Client: This site on the DUF2203 family protein from Chloroflexota mixes greasy side chains, charges and exposed backbone. How can a nanobody cover the greasy parts without stranding polar groups?

Target: MPAKFFTVEEANALLPEIEPLMLSLQRLNQELLEVRGRMAAWQWKARANGHLAMPDLEADARRARELAEEVQALVRRVEALGCEVKDLDLGLVDFPALRNGRPVYLCWRLGEPQVAYWHELDTGFAGRRPIDW

Starting nanobody: QVQLQESGGGLVQAGGSLRLSCKASGIIISIHYMTWYRQAPGKERELVALITPGGFPRTVDSVKGRFTISRDNVQNTVYLEMNNLKPEDTAVYYCNAIRKGRKEEYWGQGTQVTVSS

This is the structural model for those sequences.
Amino acid sequence: MPAKFFTVEEANALLPEIEPLMLSLQRLNQELLEVRGRMAAWQWKARANGHLAMPDLEADARRARELAEEVQALVRRVEALGCEVKDLDLGLVDFPALRNGRPVYLCWRLGEPQVAYWHELDTGFAGRRPIDW
Amino acid sequence: QVQLQESGGGLVQAGGSLRLSCKASGIIISIHYMTWYRQAPGKERELVALITPGGFPRTVDSVKGRFTISRDNVQNTVYLEMNNLKPEDTAVYYCNAIRKGRKEEYWGQGTQVTVSS
């Protein structure tokens, strides 16, 4: 992955490539959570009832593995552009940057039309502030 | 007491190599952003390279492909491997630590790197 610090313009230029990937990641992550929820429910029912054959659990286990692999592959694609995926539900991406010669993150999430915020290394999304450079 | 102790500086001919070390005590480097800065005479201090708590290195464009930041969490030490050194790399190199999740920043005393033409 590129090991660089981004300008605001460079980060914004990647959004057309990043946004569809993050939309896919958000959707796949939601499906993965649903599948894992069904698997947990099946395991509880099987323990309570003593059932030995669980073909729905095996299908869900296979689907969960497929989804996890797809999520990992898409995260790698986004991060190969030099940014960092921080939250799949919010669709949150951070770009390493410099502000007055100091390391910070530029911050973008799904639904935002452009990279418009930054935060300190130590504060994350909750501490983000409008870009002022 | 937190201490960052840089070592490995010195005089080297252009095209040569050096490896800087920053040994940390009083902190755990794997939960900090560890950074190398440099300051040449008459110039402002500038960032050179950073390694995140997760172990992901970043470098500025002026040293890309020549400098590599790495770390050893067991020895609690951060390294800067500098290859193909140029006279413009001459500076005092400083180690810096910023704690993830807390407003704590620490600086080392620096180590001199001098690259002769």

Consultant: Every structure and binding effect here is computed, and none is measured. Numbering runs sequentially along each chain, and swapped residues are always the binder's.

Client: The first round tries Leu50 to Phe and Thr52 to Val in CDR2. Leu50 rests on target Pro103, and Thr52 grazes target Glu84 and Tyr105.

Consultant: The pair is a large predicted loss, with no reliable pose. Extra bulk or the missing hydroxyl could be responsible.

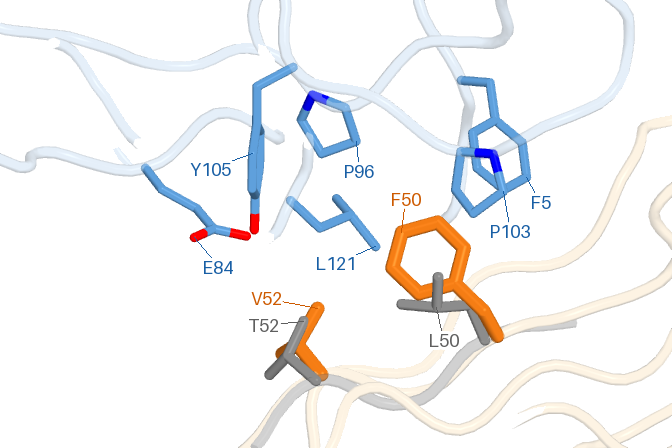
Leu50 to Phe and Thr52 to Val near target Pro103, Glu84 and Tyr105, with old side chains gray, new ones orange and target residues blue. Here and below, any dashes link polar atoms that lie close in one sampled model; the description keeps to bonds found in a majority of the models.

Client: What about Thr52 to His alone, beside that same Glu84 and Tyr105?

Consultant: It comes out behind in the prediction, and its placement is uncertain. The ring may be too big for this spot.

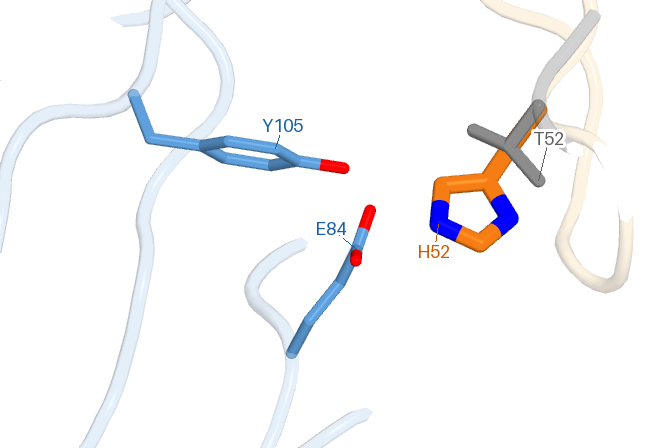
Thr52 to His, with target Glu84 and Tyr105.

Client: In CDR3, the binder's Arg102 only brushes target Asp122. Does Arg102 to Lys matter?

Consultant: The prediction is essentially unchanged, so Arg stays. Lys keeps the charge and the same faint contact.

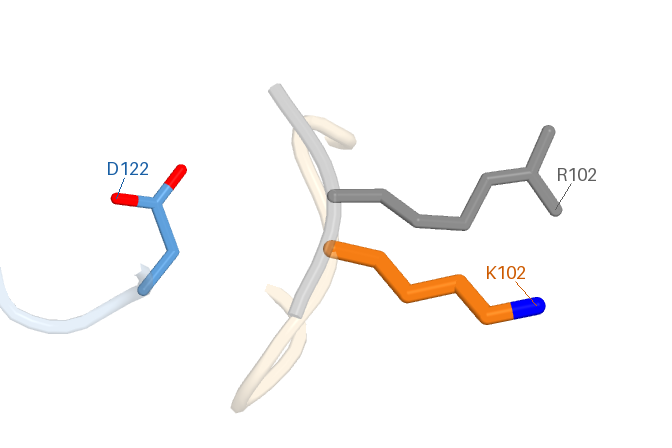
Binder Arg102 to Lys, with target Asp122.

Client: Take Gly54 to Arg with Arg58 to Val, in CDR2. Gly54 has no lasting contact. On the target, Arg58 pairs with Glu84, hydrogen-bonds to Pro2's backbone and lies against Ala3, Phe5 and Pro96.

Consultant: This large predicted gain becomes the running best. Arg54 forms a salt bridge with target Glu79 and a hydrogen bond to target Val85's backbone. Val58 nestles against target Ala3, Lys4, Phe5 and Pro96. Charge and nonpolar surface both seem better placed, though this round cannot divide the credit.

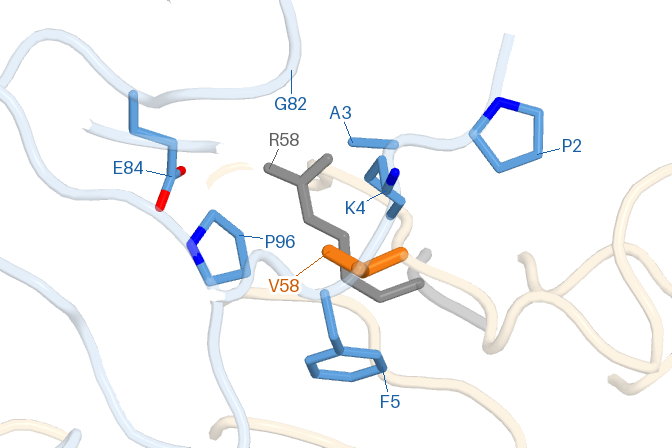
Arg58 to Val, with target Ala3, Lys4, Phe5, Glu84 and Pro96.

Client: And Thr59 to Asp with Ile98 to Leu? Thr59 now skims target Ala3 through Phe5, and Ile98 skims target Arg102, Leu121 and Asp122.

Consultant: That is a much poorer predicted binder. Asp59 makes backbone hydrogen bonds with target Ala3 and Phe5, and Leu98 meets target Leu121, so the contacts don't explain the loss.

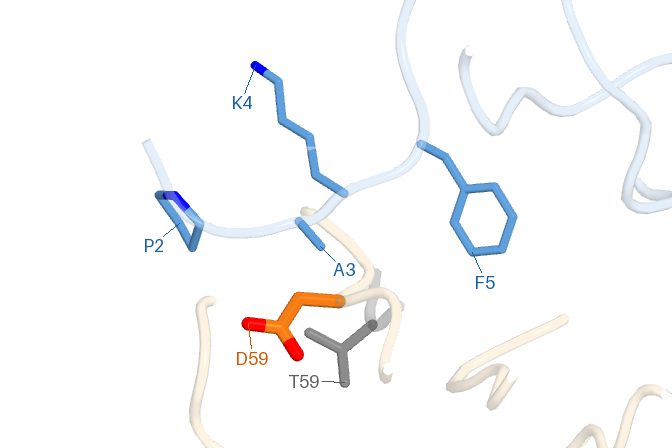
Thr59 to Asp, with target Pro2, Ala3, Lys4 and Phe5.

Client: Tyr33 in CDR1 sits against target Tyr105 and Leu121. How does Tyr33 to Gln fare?

Consultant: It comes out far behind in the prediction, without a dependable pose. Flexible, polar Gln probably cannot replace a broad ring on this hydrophobic patch.

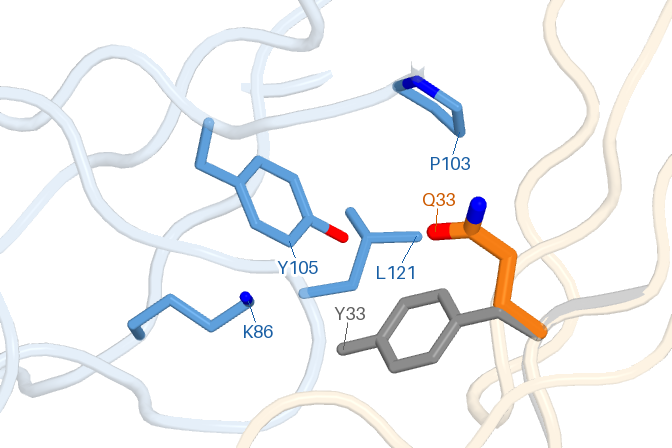
Tyr33 to Gln, laid onto the earlier pose, with target Tyr105 and Leu121.

Client: Consider Phe56 to Leu with Ile98 to Thr. Phe56 covers target Ala3, Gly82, Cys83 and Glu84, while Ile98 has only its light contacts.

Consultant: The predicted loss is large, and no trustworthy pose emerges. Both swaps remove nonpolar surface, but neither can be singled out.

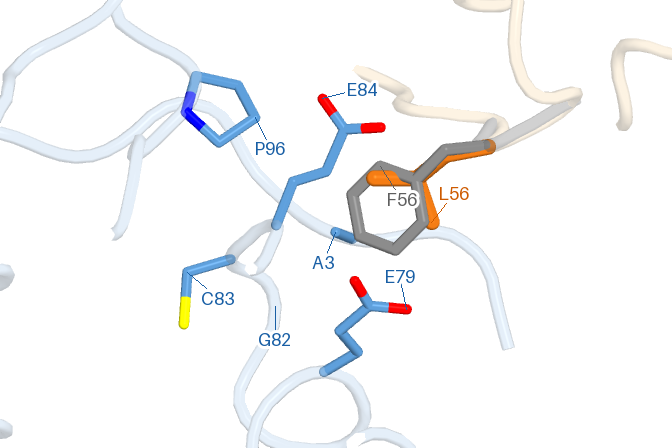
Phe56 to Leu, laid onto the earlier pose, with target Ala3, Gly82, Cys83 and Glu84.

Client: Glu105 in CDR3 forms a salt bridge with the target's Arg102. What does Glu105 to Asp do?

Consultant: It makes a poorer predicted binder. Asp holds no steady target contact, probably because it is one carbon too short to reach.

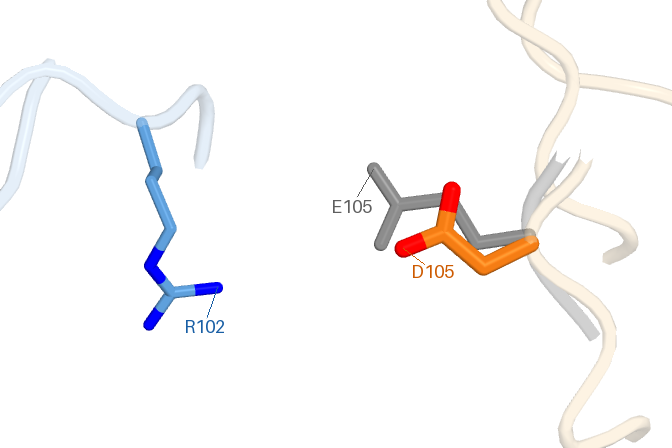
Glu105 to Asp, with target Arg102.

Client: Suppose we try Phe56 to Tyr, on that patch around target Gly82.

Consultant: It comes out behind in the prediction. Tyr touches target Gly82 and hydrogen-bonds to its backbone, but loses the ring's other contacts. Accommodating the hydroxyl may cost more packing than the bond repays.

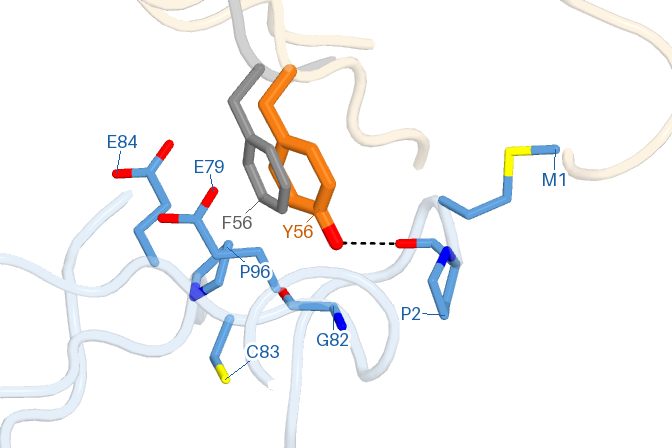
Phe56 to Tyr, with target Gly82, Cys83 and Glu84.

Client: How about Arg54 to Lys, where Arg holds target Glu79 and the Val85 backbone?

Consultant: The two are about level in the prediction, and Arg stays. Lys makes both interactions, suggesting that either long, positive side chain serves.

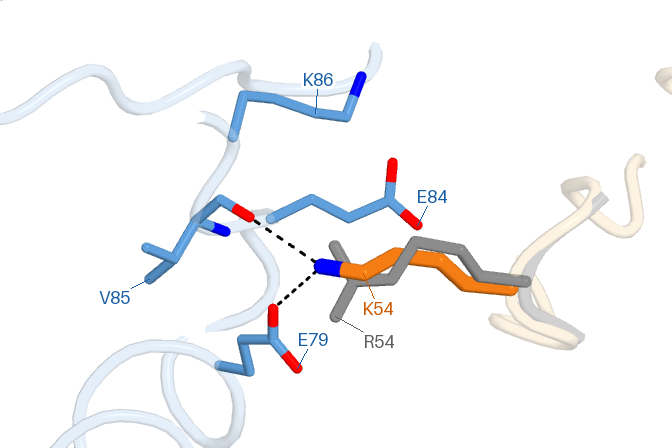
Arg54 to Lys, with target Glu79 and Val85.

Client: Now combine Phe56 to Tyr with binder Arg102 to Ile, at the target's Gly82 patch and the fringe of its Asp122.

Consultant: Together they are a large predicted loss, with no settled pose. Tyr alone costs less, so losing the positive charge near target Asp122 may add harm.

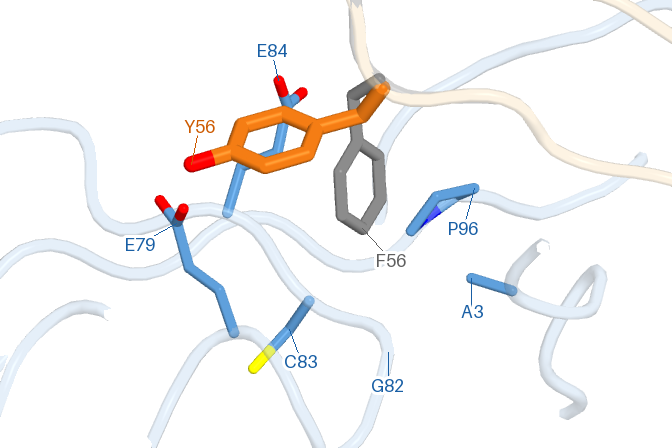
Phe56 to Tyr, laid onto the earlier pose, with target Ala3, Gly82 and Glu84.

Client: Ser30 in CDR1 has no steady contact with the target. What happens with Ser30 to Arg?

Consultant: It comes out ahead in the prediction and joins the running best. Arg30 has no steady contact either, so the contacts offer no explanation.

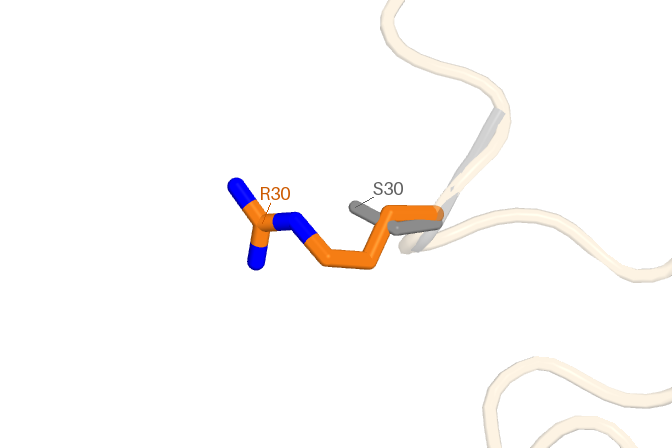
Ser30 to Arg, with no target residue close enough to draw.

Client: Try Phe56 to Leu with Thr59 to Val. Phe56 lies on target Ala3, Gly82 and Glu84, and Thr59 grazes target Ala3 through Phe5.

Consultant: This better predicted binder becomes the running best. Leu56 rests on target Glu84, as do Thr52 and Arg54. Val59 touches target Pro2 and bonds backbone to backbone with target Ala3, while Tyr33 gains a hydrogen bond to target Tyr105. The loop may seat more snugly. Leu56 fares badly alongside Thr98, so the credit belongs to this pair.

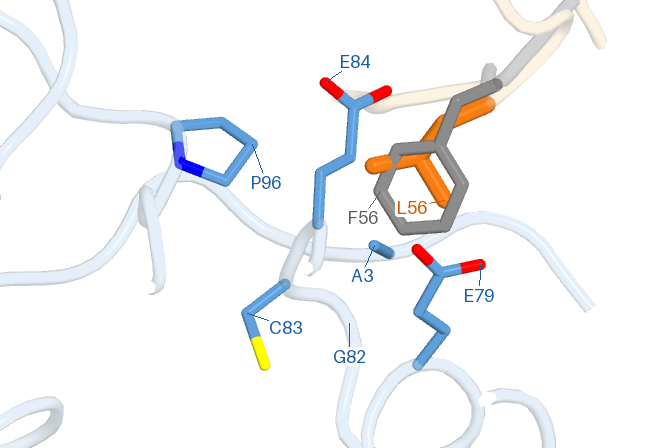
Phe56 to Leu, with target Ala3, Gly82 and Glu84.

Client: What of Val58 to Arg, restoring the original residue where Val contacts target Ala3, Lys4, Phe5 and Pro96?

Consultant: That is a predicted loss. Arg regains the salt bridge with target Glu84 and bonds to the target's Pro2 and Gly82 backbones. However, Thr52 loses its hydrogen bond and packing with that glutamate, and Leu50 shifts from target Phe5 to Pro103. Compact Val apparently lets its neighbors fit better.

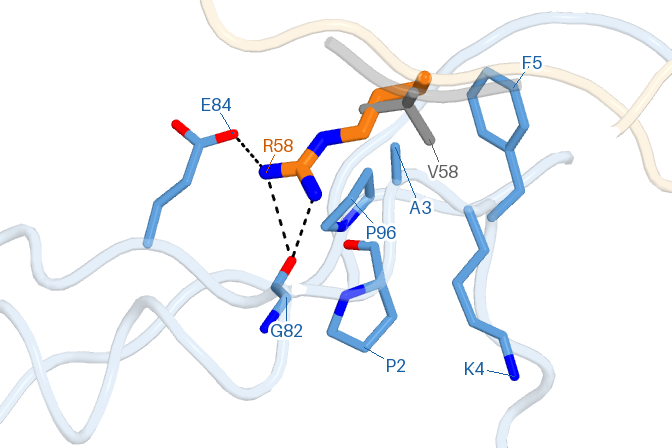
Val58 to Arg, with target Pro2, Phe5, Gly82 and Glu84.

Client: And Leu56 to Tyr with Arg99 to Val? Leu56 leans on target Glu84, and Arg99 in CDR3 brushes target Asp122.

Consultant: The pair comes out far behind in the prediction. Both keep those contacts, but Tyr33 loses its hydrogen bond to target Tyr105, and Arg54 stops packing against target Glu84. The bulkier ring, the lost charge or both may be responsible.

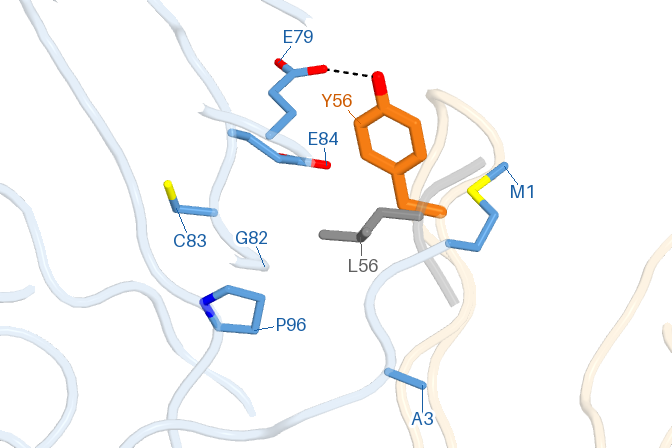
Leu56 to Tyr, with target Gly82 and Glu84.

Client: Take Val58 to Arg with Val59 to Thr. Between them, the valines cover target Pro2 through Phe5, plus Pro96.

Consultant: The result is a poorer predicted binder. Thr59 keeps the backbone bond to target Ala3 but loses target Pro2. Arg58 again pairs with target Glu84 while Thr52 lets go, so it may account for much of the loss.

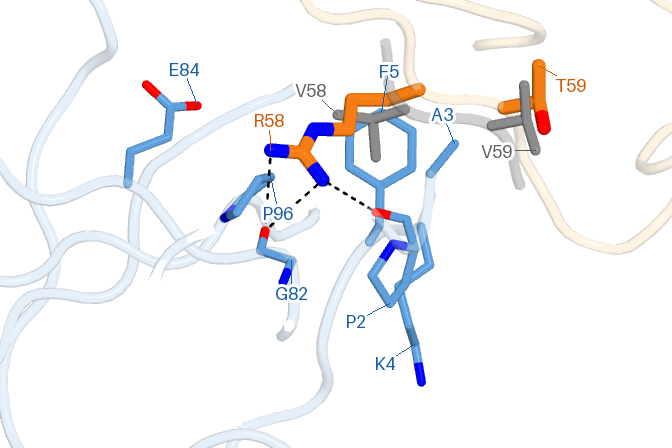
Val58 to Arg and Val59 to Thr, with target Pro2, Ala3, Phe5 and Glu84.

Client: Which design is best overall?

Consultant: It carries Ser30 to Arg, Gly54 to Arg, Phe56 to Leu, Arg58 to Val and Thr59 to Val. It is a far better predicted binder than the start, with a confidently modelled interface.

Final nanobody: QVQLQESGGGLVQAGGSLRLSCKASGIIIRIHYMTWYRQAPGKERELVALITPRGLPVVVDSVKGRFTISRDNVQNTVYLEMNNLKPEDTAVYYCNAIRKGRKEEYWGQGTQVTVSS

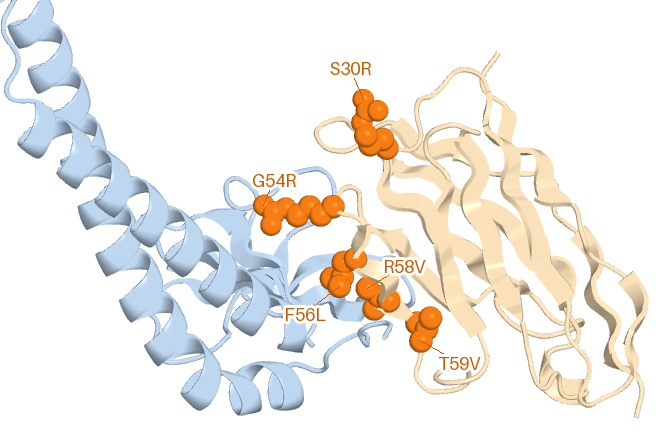
The whole final complex, with the target pale blue, the binder pale orange and changed side chains as orange spheres.

Client: So what does this target want from a binder?

Consultant: The predictions favor nonpolar cover for target Phe5, from binder Leu47, Leu50, Val58 and Val60, and an aromatic Tyr33 against target Tyr105 and Leu121. Binder Pro57 and Val59 meet target Ala3 through their backbones. Around target Glu84, they favor small Thr52, with Leu56 when it accompanies Val59. Charges need reach: Arg or Lys at binder position 54 for target Glu79, and Glu at binder position 105 for target Arg102. Binder Arg30 helps for reasons unknown.

They disfavor His52, Gln33, Tyr56, Arg58 and Asp105 in the binder. Replacing its Ile98, or putting nonpolar residues at its positions 99 and 102, also looks risky, though those swaps appear only in pairs. An added salt bridge or hydrogen bond can still be a predicted loss when neighboring packing suffers.